Researcher: How does a small helical protein grip a surface where arginines and acidic residues lie right beside hydrophobic side chains? The charges need partners, while the nonpolar patches need cover. The surface in question belongs to a TIR domain-containing protein from Pseudomonadota.

The target sequence is: MGLVTTAQARSAAVDERIQKGLGVESILRESALFSRLSYDVFLSHSKMDSSLVLGAKRILELKGYTVYVDWVDDPQLDRNKVNRQTAEKLRTRMRSCQLMFYLHTSNASLSKWCPWELGYFDGYTYPNPRVFVFPLLAPGETSFQGQEYLKLYPIIDIDDVDKARIDQRDVWSYDPETSYRSMATILKEAR

The starting design, a 65-residue minibinder, is: MKRFLKMAIKILKEIAKKGDKEEFERQFDKFEKFVILHENDYKDDKEFQKLKLEFYKLYQRVMNQ

Here is the predicted structure of the unmutated complex.
Amino acid sequence: MGLVTTAQARSAAVDERIQKGLGVESILRESALFSRLSYDVFLSHSKMDSSLVLGAKRILELKGYTVYVDWVDDPQLDRNKVNRQTAEKLRTRMRSCQLMFYLHTSNASLSKWCPWELGYFDGYTYPNPRVFVFPLLAPGETSFQGQEYLKLYPIIDIDDVDKARIDQRDVWSYDPETSYRSMATILKEAR
Amino acid sequence: MKRFLKMAIKILKEIAKKGDKEEFERQFDKFEKFVILHENDYKDDKEFQKLKLEFYKLYQRVMNQ
């Protein structure tokens, strides 16, 4: 078992799109109609990676996680990109989540909000930061190649990506200093 | 968009015949970005929807082998 690949994430997304017959934005918007008081995971992402975001969300849901994806479909929010109203909405949404997974692809550095979200969630959960990098390896990549500040955080590793496991035990946090920790255990401790 | 999808499917089939799954994934990603950007404009166009389904089913067939 290794890091999750873009092919695995895209495959999960493609399966759902064929099953539902909907576009990526329609599926993500439909998921938001079943809003919750809280979520296990805030999935931080770039809008340009929408197919991969859908796939990553699907993979985590198969493992028994509730996943919040802030899929901004409001043209005003998209057009203004960085403003106080958006920041306030994101803070509220992040505080309703127990964990933050920063979805990383080779194009993740194009996200306008991700560095800010990382900083906020890290500080909000201090002294026990619950921020994790969720890398998706592009074709030909064999290891995570992220920006320097991302190496401060543990990396998500998922066993048996395409299997449903409602007990959450297939998702792991890896850090060189503390090795693997079960994400299910981390989530229990955070509640 | 229909002409674009027909071209994309043809190119992807040629790559698939060579067995180069890494190149298939790269080109599919590029074409899919364009599909996602425009697909809402054609959600009621039945021929477009059939081509889009063919485009995604091609991905499943190639990448699940």

Modeller: All the structures and changes in binding here come from computation, and none is a measurement. The site is mostly helical, with the target's Arg10 and Arg17 flanking Val14, and Ile18 close by. The binder's second helix brings several acidic side chains toward those arginines, while its third lies across Val14 and Ile18. Each candidate is compared with the parent sequence, meaning the best design up to that point.

Researcher: What happens on changing the binder's glutamate 25 to aspartate, in the second helix?

Modeller: The modelled interaction gets stronger, and this becomes the parent sequence. Glu25 touches the target's Ala7 and Pro139 and forms a salt bridge with Arg10. Asp25 gives up Pro139 but keeps the rest, and the binder's Phe28 gains contact with the target's Val14. The shorter acid may hold the same charge pair while letting the helix settle more closely.

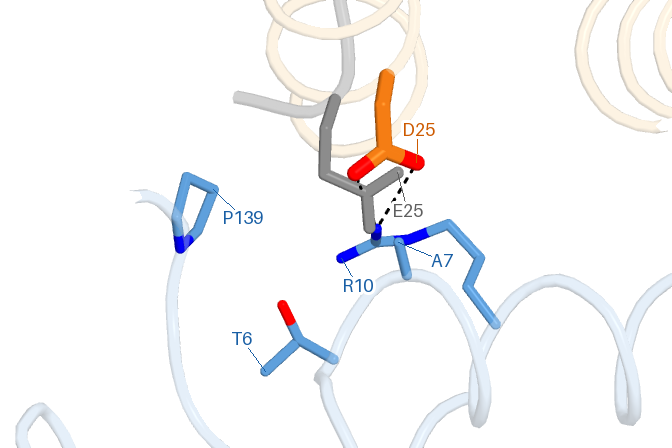
Glutamate 25 to aspartate near the target's Ala7, Arg10 and Pro139, with the old side chain in gray, the new one in orange and target residues in blue. Throughout, dashed lines are the polar contacts of just the one model drawn; the text goes by what most predictions agree on, which may be fewer bonds.

Researcher: And leucine 53 to arginine, in the third helix?

Modeller: That is a predicted loss, so leucine stays. Leu53 rests against the target's Ile18, which Arg53 only grazes. A flexible, charged side chain is probably a poorer cover for that hydrophobic spot.

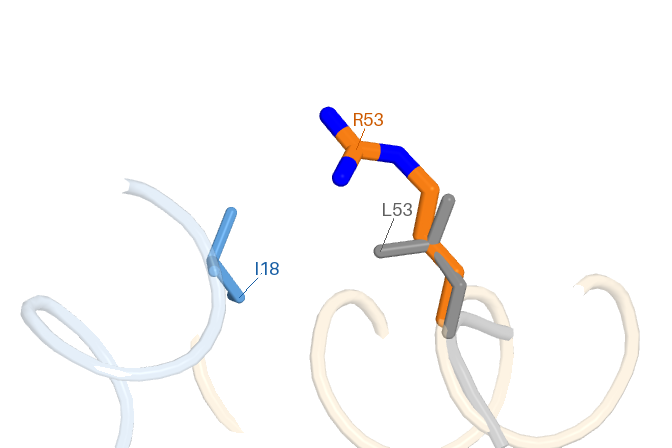
Leucine 53 to arginine beside the target's Ile18.

Researcher: How does phenylalanine 28 to tyrosine fare?

Modeller: It scores far below the parent sequence and is dropped. Phe28 lies against the target's Arg10 and Val14, but the tyrosine candidate cannot be placed reliably, so its contacts are unknown. The added hydroxyl may lack room or a hydrogen-bonding partner there.

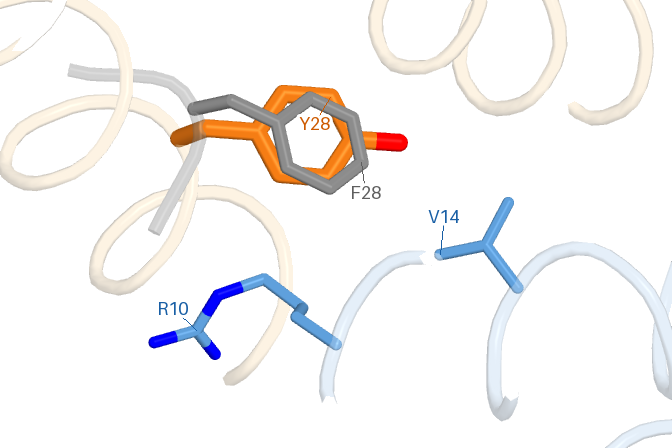
Phenylalanine 28 to tyrosine, with the target's Arg10 and Val14.

Researcher: What about glutamate 32 to tryptophan, further along the second helix?

Modeller: The prediction is a large loss. In the parent sequence, Glu32 pairs with the target's Arg17 and hydrogen-bonds to Ser51. Tryptophan removes the charge and adds a bulky ring, and either could be responsible. No dependable bound arrangement emerges, and the edit is discarded.

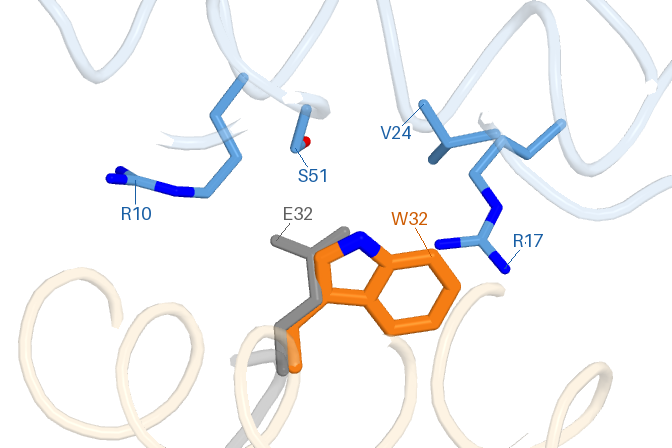
Glutamate 32 to tryptophan, laid onto the parent's pose, among the target's Arg10, Arg17, Val24 and Ser51.

Researcher: And glutamate 32 to arginine?

Modeller: The modelled interaction gets much weaker, so this edit is also left behind. Again the binder's placement is uncertain. A positive charge replaces the partner of the target's Arg17, which would plausibly turn attraction into repulsion.

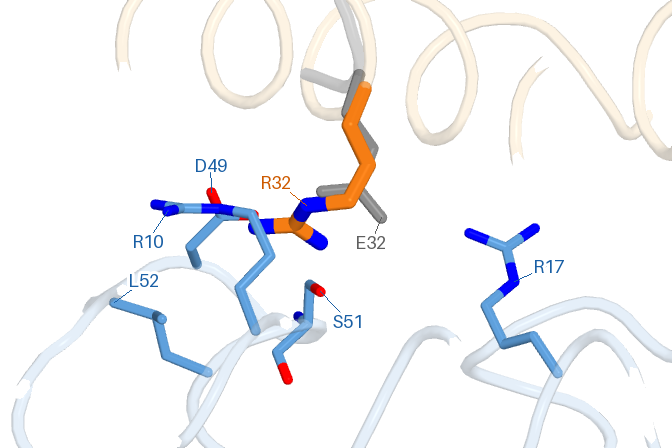
Glutamate 32 to arginine, laid onto the parent's pose, near the target's Arg10, Arg17, Asp49 and Ser51.

Researcher: What does glutamate 32 to aspartate do?

Modeller: It brings a predicted gain and is carried forward. Asp32 keeps the salt bridge to the target's Arg17, although the hydrogen bond to Ser51 goes. The binder's Ile36 now meets Arg17, and its Lys52 no longer sits close to that like charge. Taken together, the edits here suggest that position 32 needs a negative charge and that a shorter one fits better.

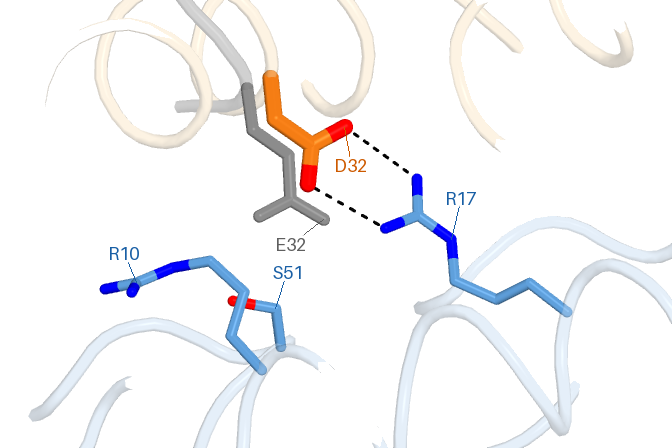
Glutamate 32 to aspartate, with the target's Arg10, Arg17 and Ser51.

Researcher: In the third helix, what comes of tyrosine 59 to phenylalanine?

Modeller: This candidate scores below the parent sequence, so tyrosine remains. Both rings lie against the target's Arg10, Ser11 and Val14, and the contacts do not explain the difference. The hydroxyl reaches the backbone of the target's Ala7 in the starting design, hinting at a polar role, but that bond is not seen in the current parent.

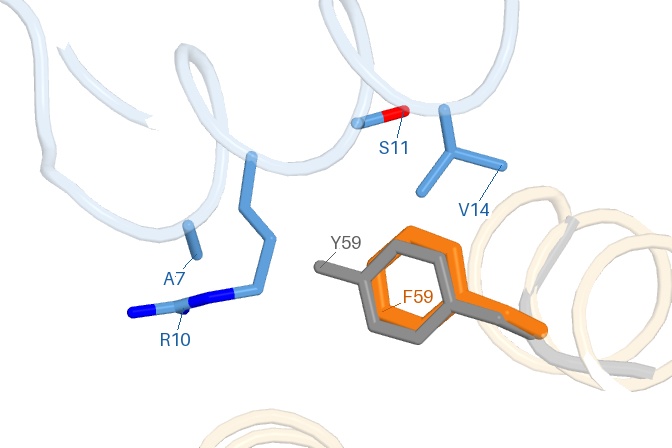
Tyrosine 59 to phenylalanine beside the target's Ala7, Arg10, Ser11 and Val14.

Researcher: Suppose we change aspartate 25 to methionine?

Modeller: A large predicted loss follows, and aspartate is retained. Met25 has no salt bridge to the target's Arg10 and only brushes Ala7. The binder's Phe28 and Tyr59 also lose Arg10, and its Glu22 loses Pro139. New contacts, from the binder's Glu39 to Gly23 and from Tyr59 to Ser11, evidently do not compensate. The acid, whether glutamate or aspartate, may hold Arg10 where the rings can lean on it.

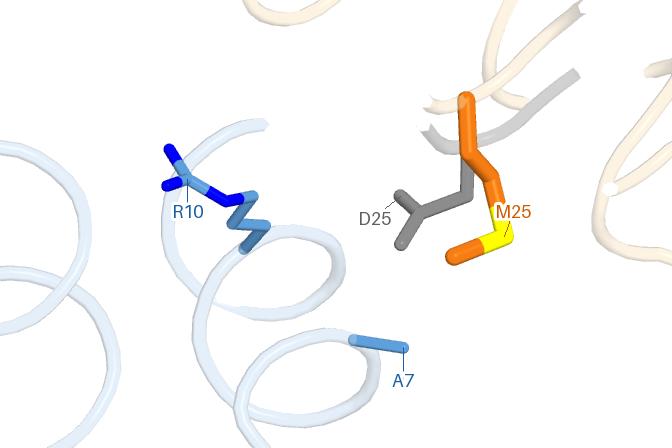
Aspartate 25 to methionine near the target's Ala7 and Arg10.

Researcher: What is the effect of phenylalanine 34 to valine, in the second helix?

Modeller: The modelled interaction is essentially unchanged, and the parent sequence stands. Neither residue makes steady contact with the target, which probably explains why shrinking the side chain matters so little.

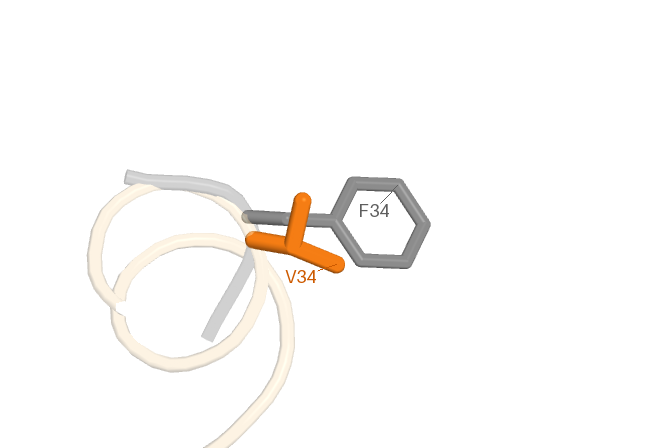
Phenylalanine 34 to valine, with no target residue close enough to be drawn.

Researcher: And tyrosine 56 to leucine, in the third helix?

Modeller: It scores above the parent sequence and takes its place. Tyr56 covers the target's Val14, Arg17 and Ile18 and hydrogen-bonds to Arg17. Leu56 covers the same residues without that bond. Meanwhile, the binder's Glu39 gains contact with the target's Gly23, and its Asn40 forms a hydrogen bond to Ser26. A smaller aliphatic side chain seems to suit this patch, perhaps by letting the neighbouring helix come closer.

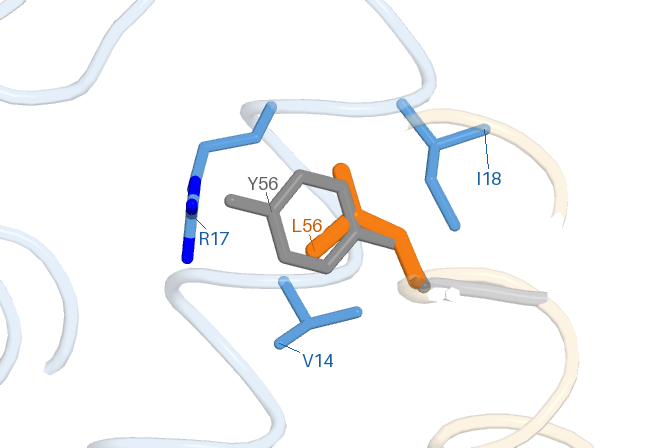
Tyrosine 56 to leucine against the target's Val14, Arg17 and Ile18.

Researcher: One turn along, how does glutamine 60 to tryptophan do?

Modeller: It scores about level with the parent sequence and is not adopted. Gln60 hydrogen-bonds to the target's Asp15 and touches Ile18, whereas Trp60 simply leans on Asp15. The binder's Asn64 gains a hydrogen bond to Ser11 as its Asn40 loses the one to Ser26, so the changes may offset each other.

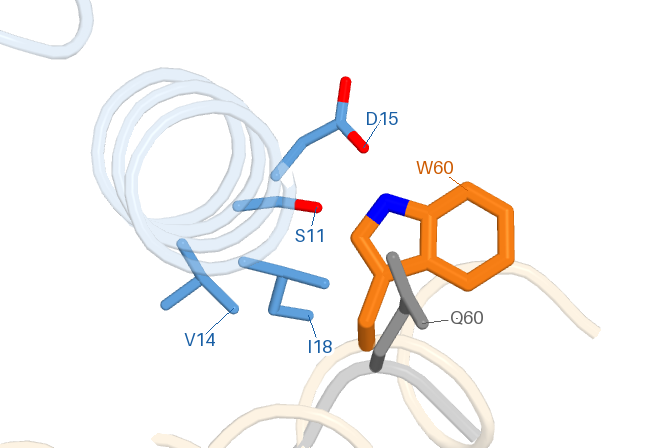
Glutamine 60 to tryptophan, with the target's Ser11, Val14, Asp15 and Ile18.

Researcher: What about glutamate 39 to leucine, in the second helix?

Modeller: The modelled interaction gets weaker, so glutamate stays. Glu39 forms a salt bridge with the target's Arg17, touches Gly23 and accepts a hydrogen bond from the backbone of Val24. Leu39 manages only a glancing contact with Gly23. The binder's Ile36 also loses Arg17, and its Asn40 loses Ser26. The carboxylate appears to secure this end of the helix through polar bonds that leucine cannot make.

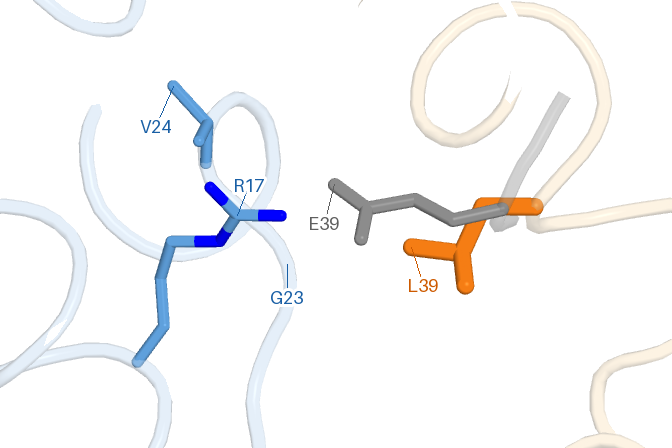
Glutamate 39 to leucine near the target's Arg17, Gly23 and Val24.

Researcher: Does lysine 57 to tyrosine, in the third helix, make a difference?

Modeller: No appreciable change is predicted, and lysine is kept. Both side chains rest on the target's Ile18. The hydrocarbon part of lysine may already supply what the ring offers.

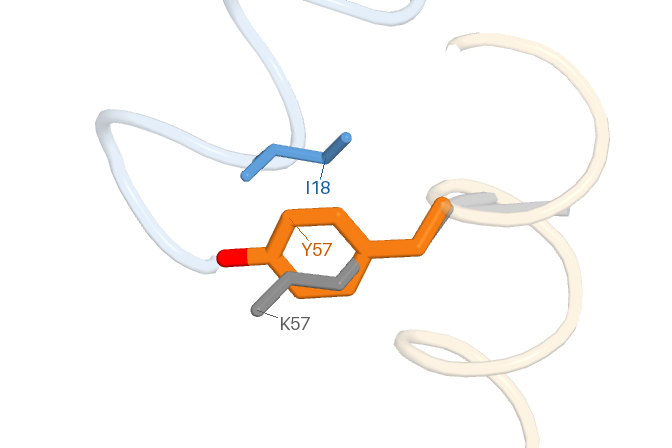
Lysine 57 to tyrosine beside the target's Ile18.

Researcher: And glutamine 60 to arginine?

Modeller: The candidate scores much like the parent sequence, which stays in place. Arg60 keeps the contact with the target's Ile18 but loses the hydrogen bond to Asp15, and forms no salt bridge despite the opposite charge. Since tryptophan is tolerated too, that hydrogen bond looks dispensable.

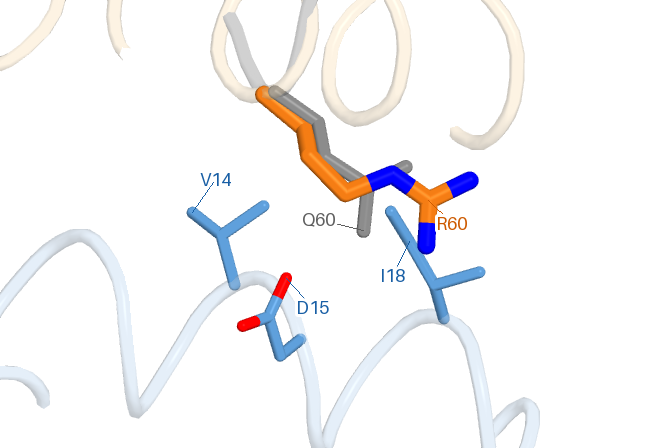
Glutamine 60 to arginine, with the target's Val14, Asp15 and Ile18.

Researcher: Near the start of the second helix, what does glutamate 22 to tyrosine give?

Modeller: Neither a predicted gain nor a loss, so it is not taken up. Tyr22 touches the target's Pro139 just as Glu22 does, while the binder's Ile36 loses contact with Arg17. Aromatic rings often stack well on proline, but no benefit shows here.

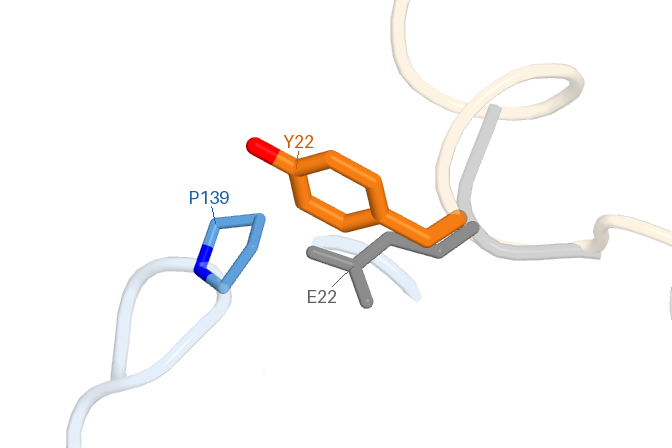
Glutamate 22 to tyrosine beside the target's Pro139.

Researcher: What about glutamate 22 to methionine?

Modeller: The modelled interaction holds about steady, and the parent sequence is unchanged. Met22 makes no lasting contact with the target, which suggests that touching Pro139 from this position contributes little.

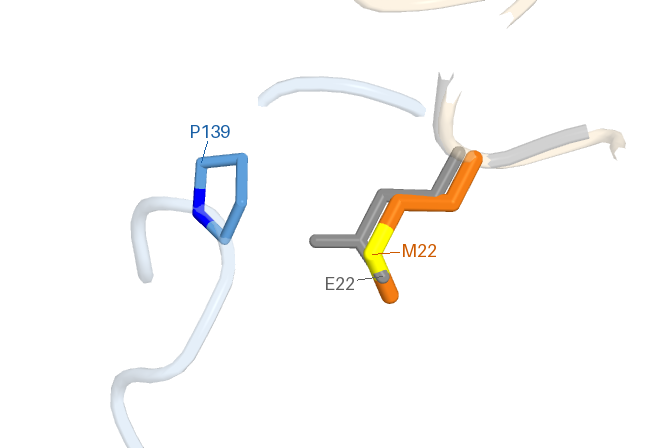
Glutamate 22 to methionine, with the target's Pro139.

Researcher: How does lysine 52 to glutamine fare, in the third helix?

Modeller: It scores about the same as the parent sequence and is set aside. Lys52 only skims the target's Leu22 and Gly23, and Gln52 only skims Arg17. The binder's Asn40 loses its bond to Ser26. With Lys52 already clear of Arg17 in the parent, there is probably little repulsion left to relieve.

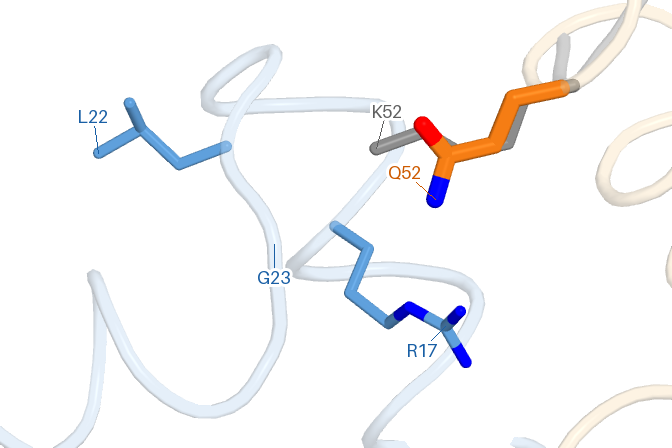
Lysine 52 to glutamine near the target's Arg17, Leu22 and Gly23.

Researcher: And glutamate 22 to phenylalanine?

Modeller: Predicted binding hardly moves, so glutamate remains. Phe22 lies against the target's Pro139, as Glu22 does. Like tyrosine and methionine, it points to a tolerant position at the edge of the interface.

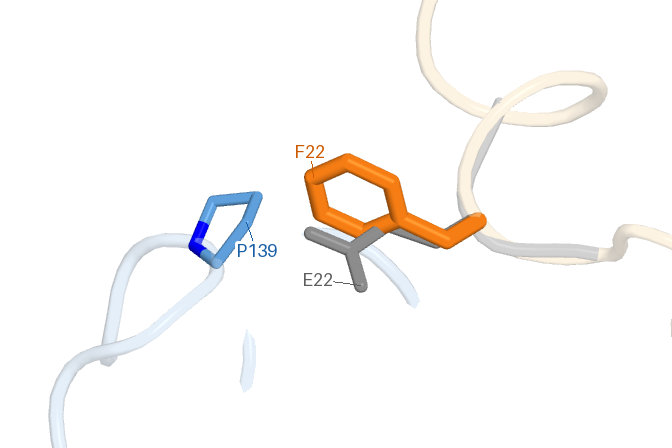
Glutamate 22 to phenylalanine beside the target's Pro139.

Researcher: Which design comes out best overall?

Modeller: The one combining glutamate 25 to aspartate, glutamate 32 to aspartate and tyrosine 56 to leucine. It scores far above the starting design, and its interface is predicted with confidence.

Its sequence is: MKRFLKMAIKILKEIAKKGDKEEFDRQFDKFDKFVILHENDYKDDKEFQKLKLEFLKLYQRVMNQ

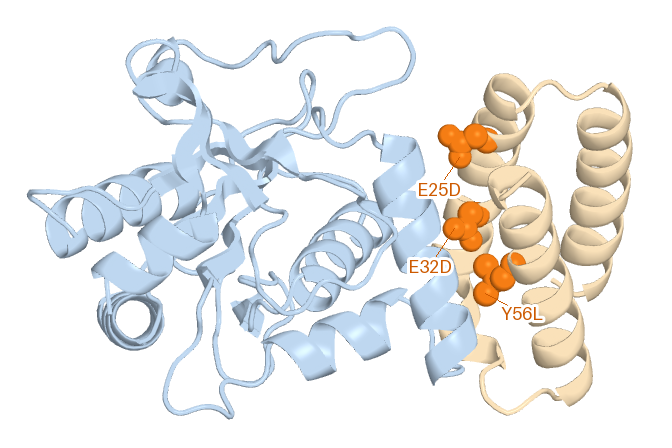
The whole final complex, with the target in pale blue, the binder in pale orange and the side chains that differ from the start as orange spheres.

Researcher: So what does this target want from a binder?

Modeller: The predictions favor acids facing its arginines: the binder's Asp25 toward Arg10, and Asp32 and Glu39 toward Arg17. At positions 25 and 32, aspartate is preferred to glutamate. The binder's Asp29 also pairs with Arg10, and its Lys33 with the target's Asp49, though no edit tests either.

Alongside those charges, they favor well-fitted hydrophobic cover: the binder's Phe28 and Tyr59 over the target's Arg10 and Val14, Leu56 across Val14, Arg17 and Ile18, and Leu53 on Ile18. Binder positions 22, 34, 52, 57 and 60 tolerate the replacements tried, with no predicted benefit.

The changes to avoid, on these predictions, are giving up the negative charge at 25, 32 or 39, putting arginine at 53, and adding a hydroxyl to Phe28 or removing it from Tyr59. What the modelled site rewards is compact side chains that preserve the charge pairs and keep the hydrophobic patch covered.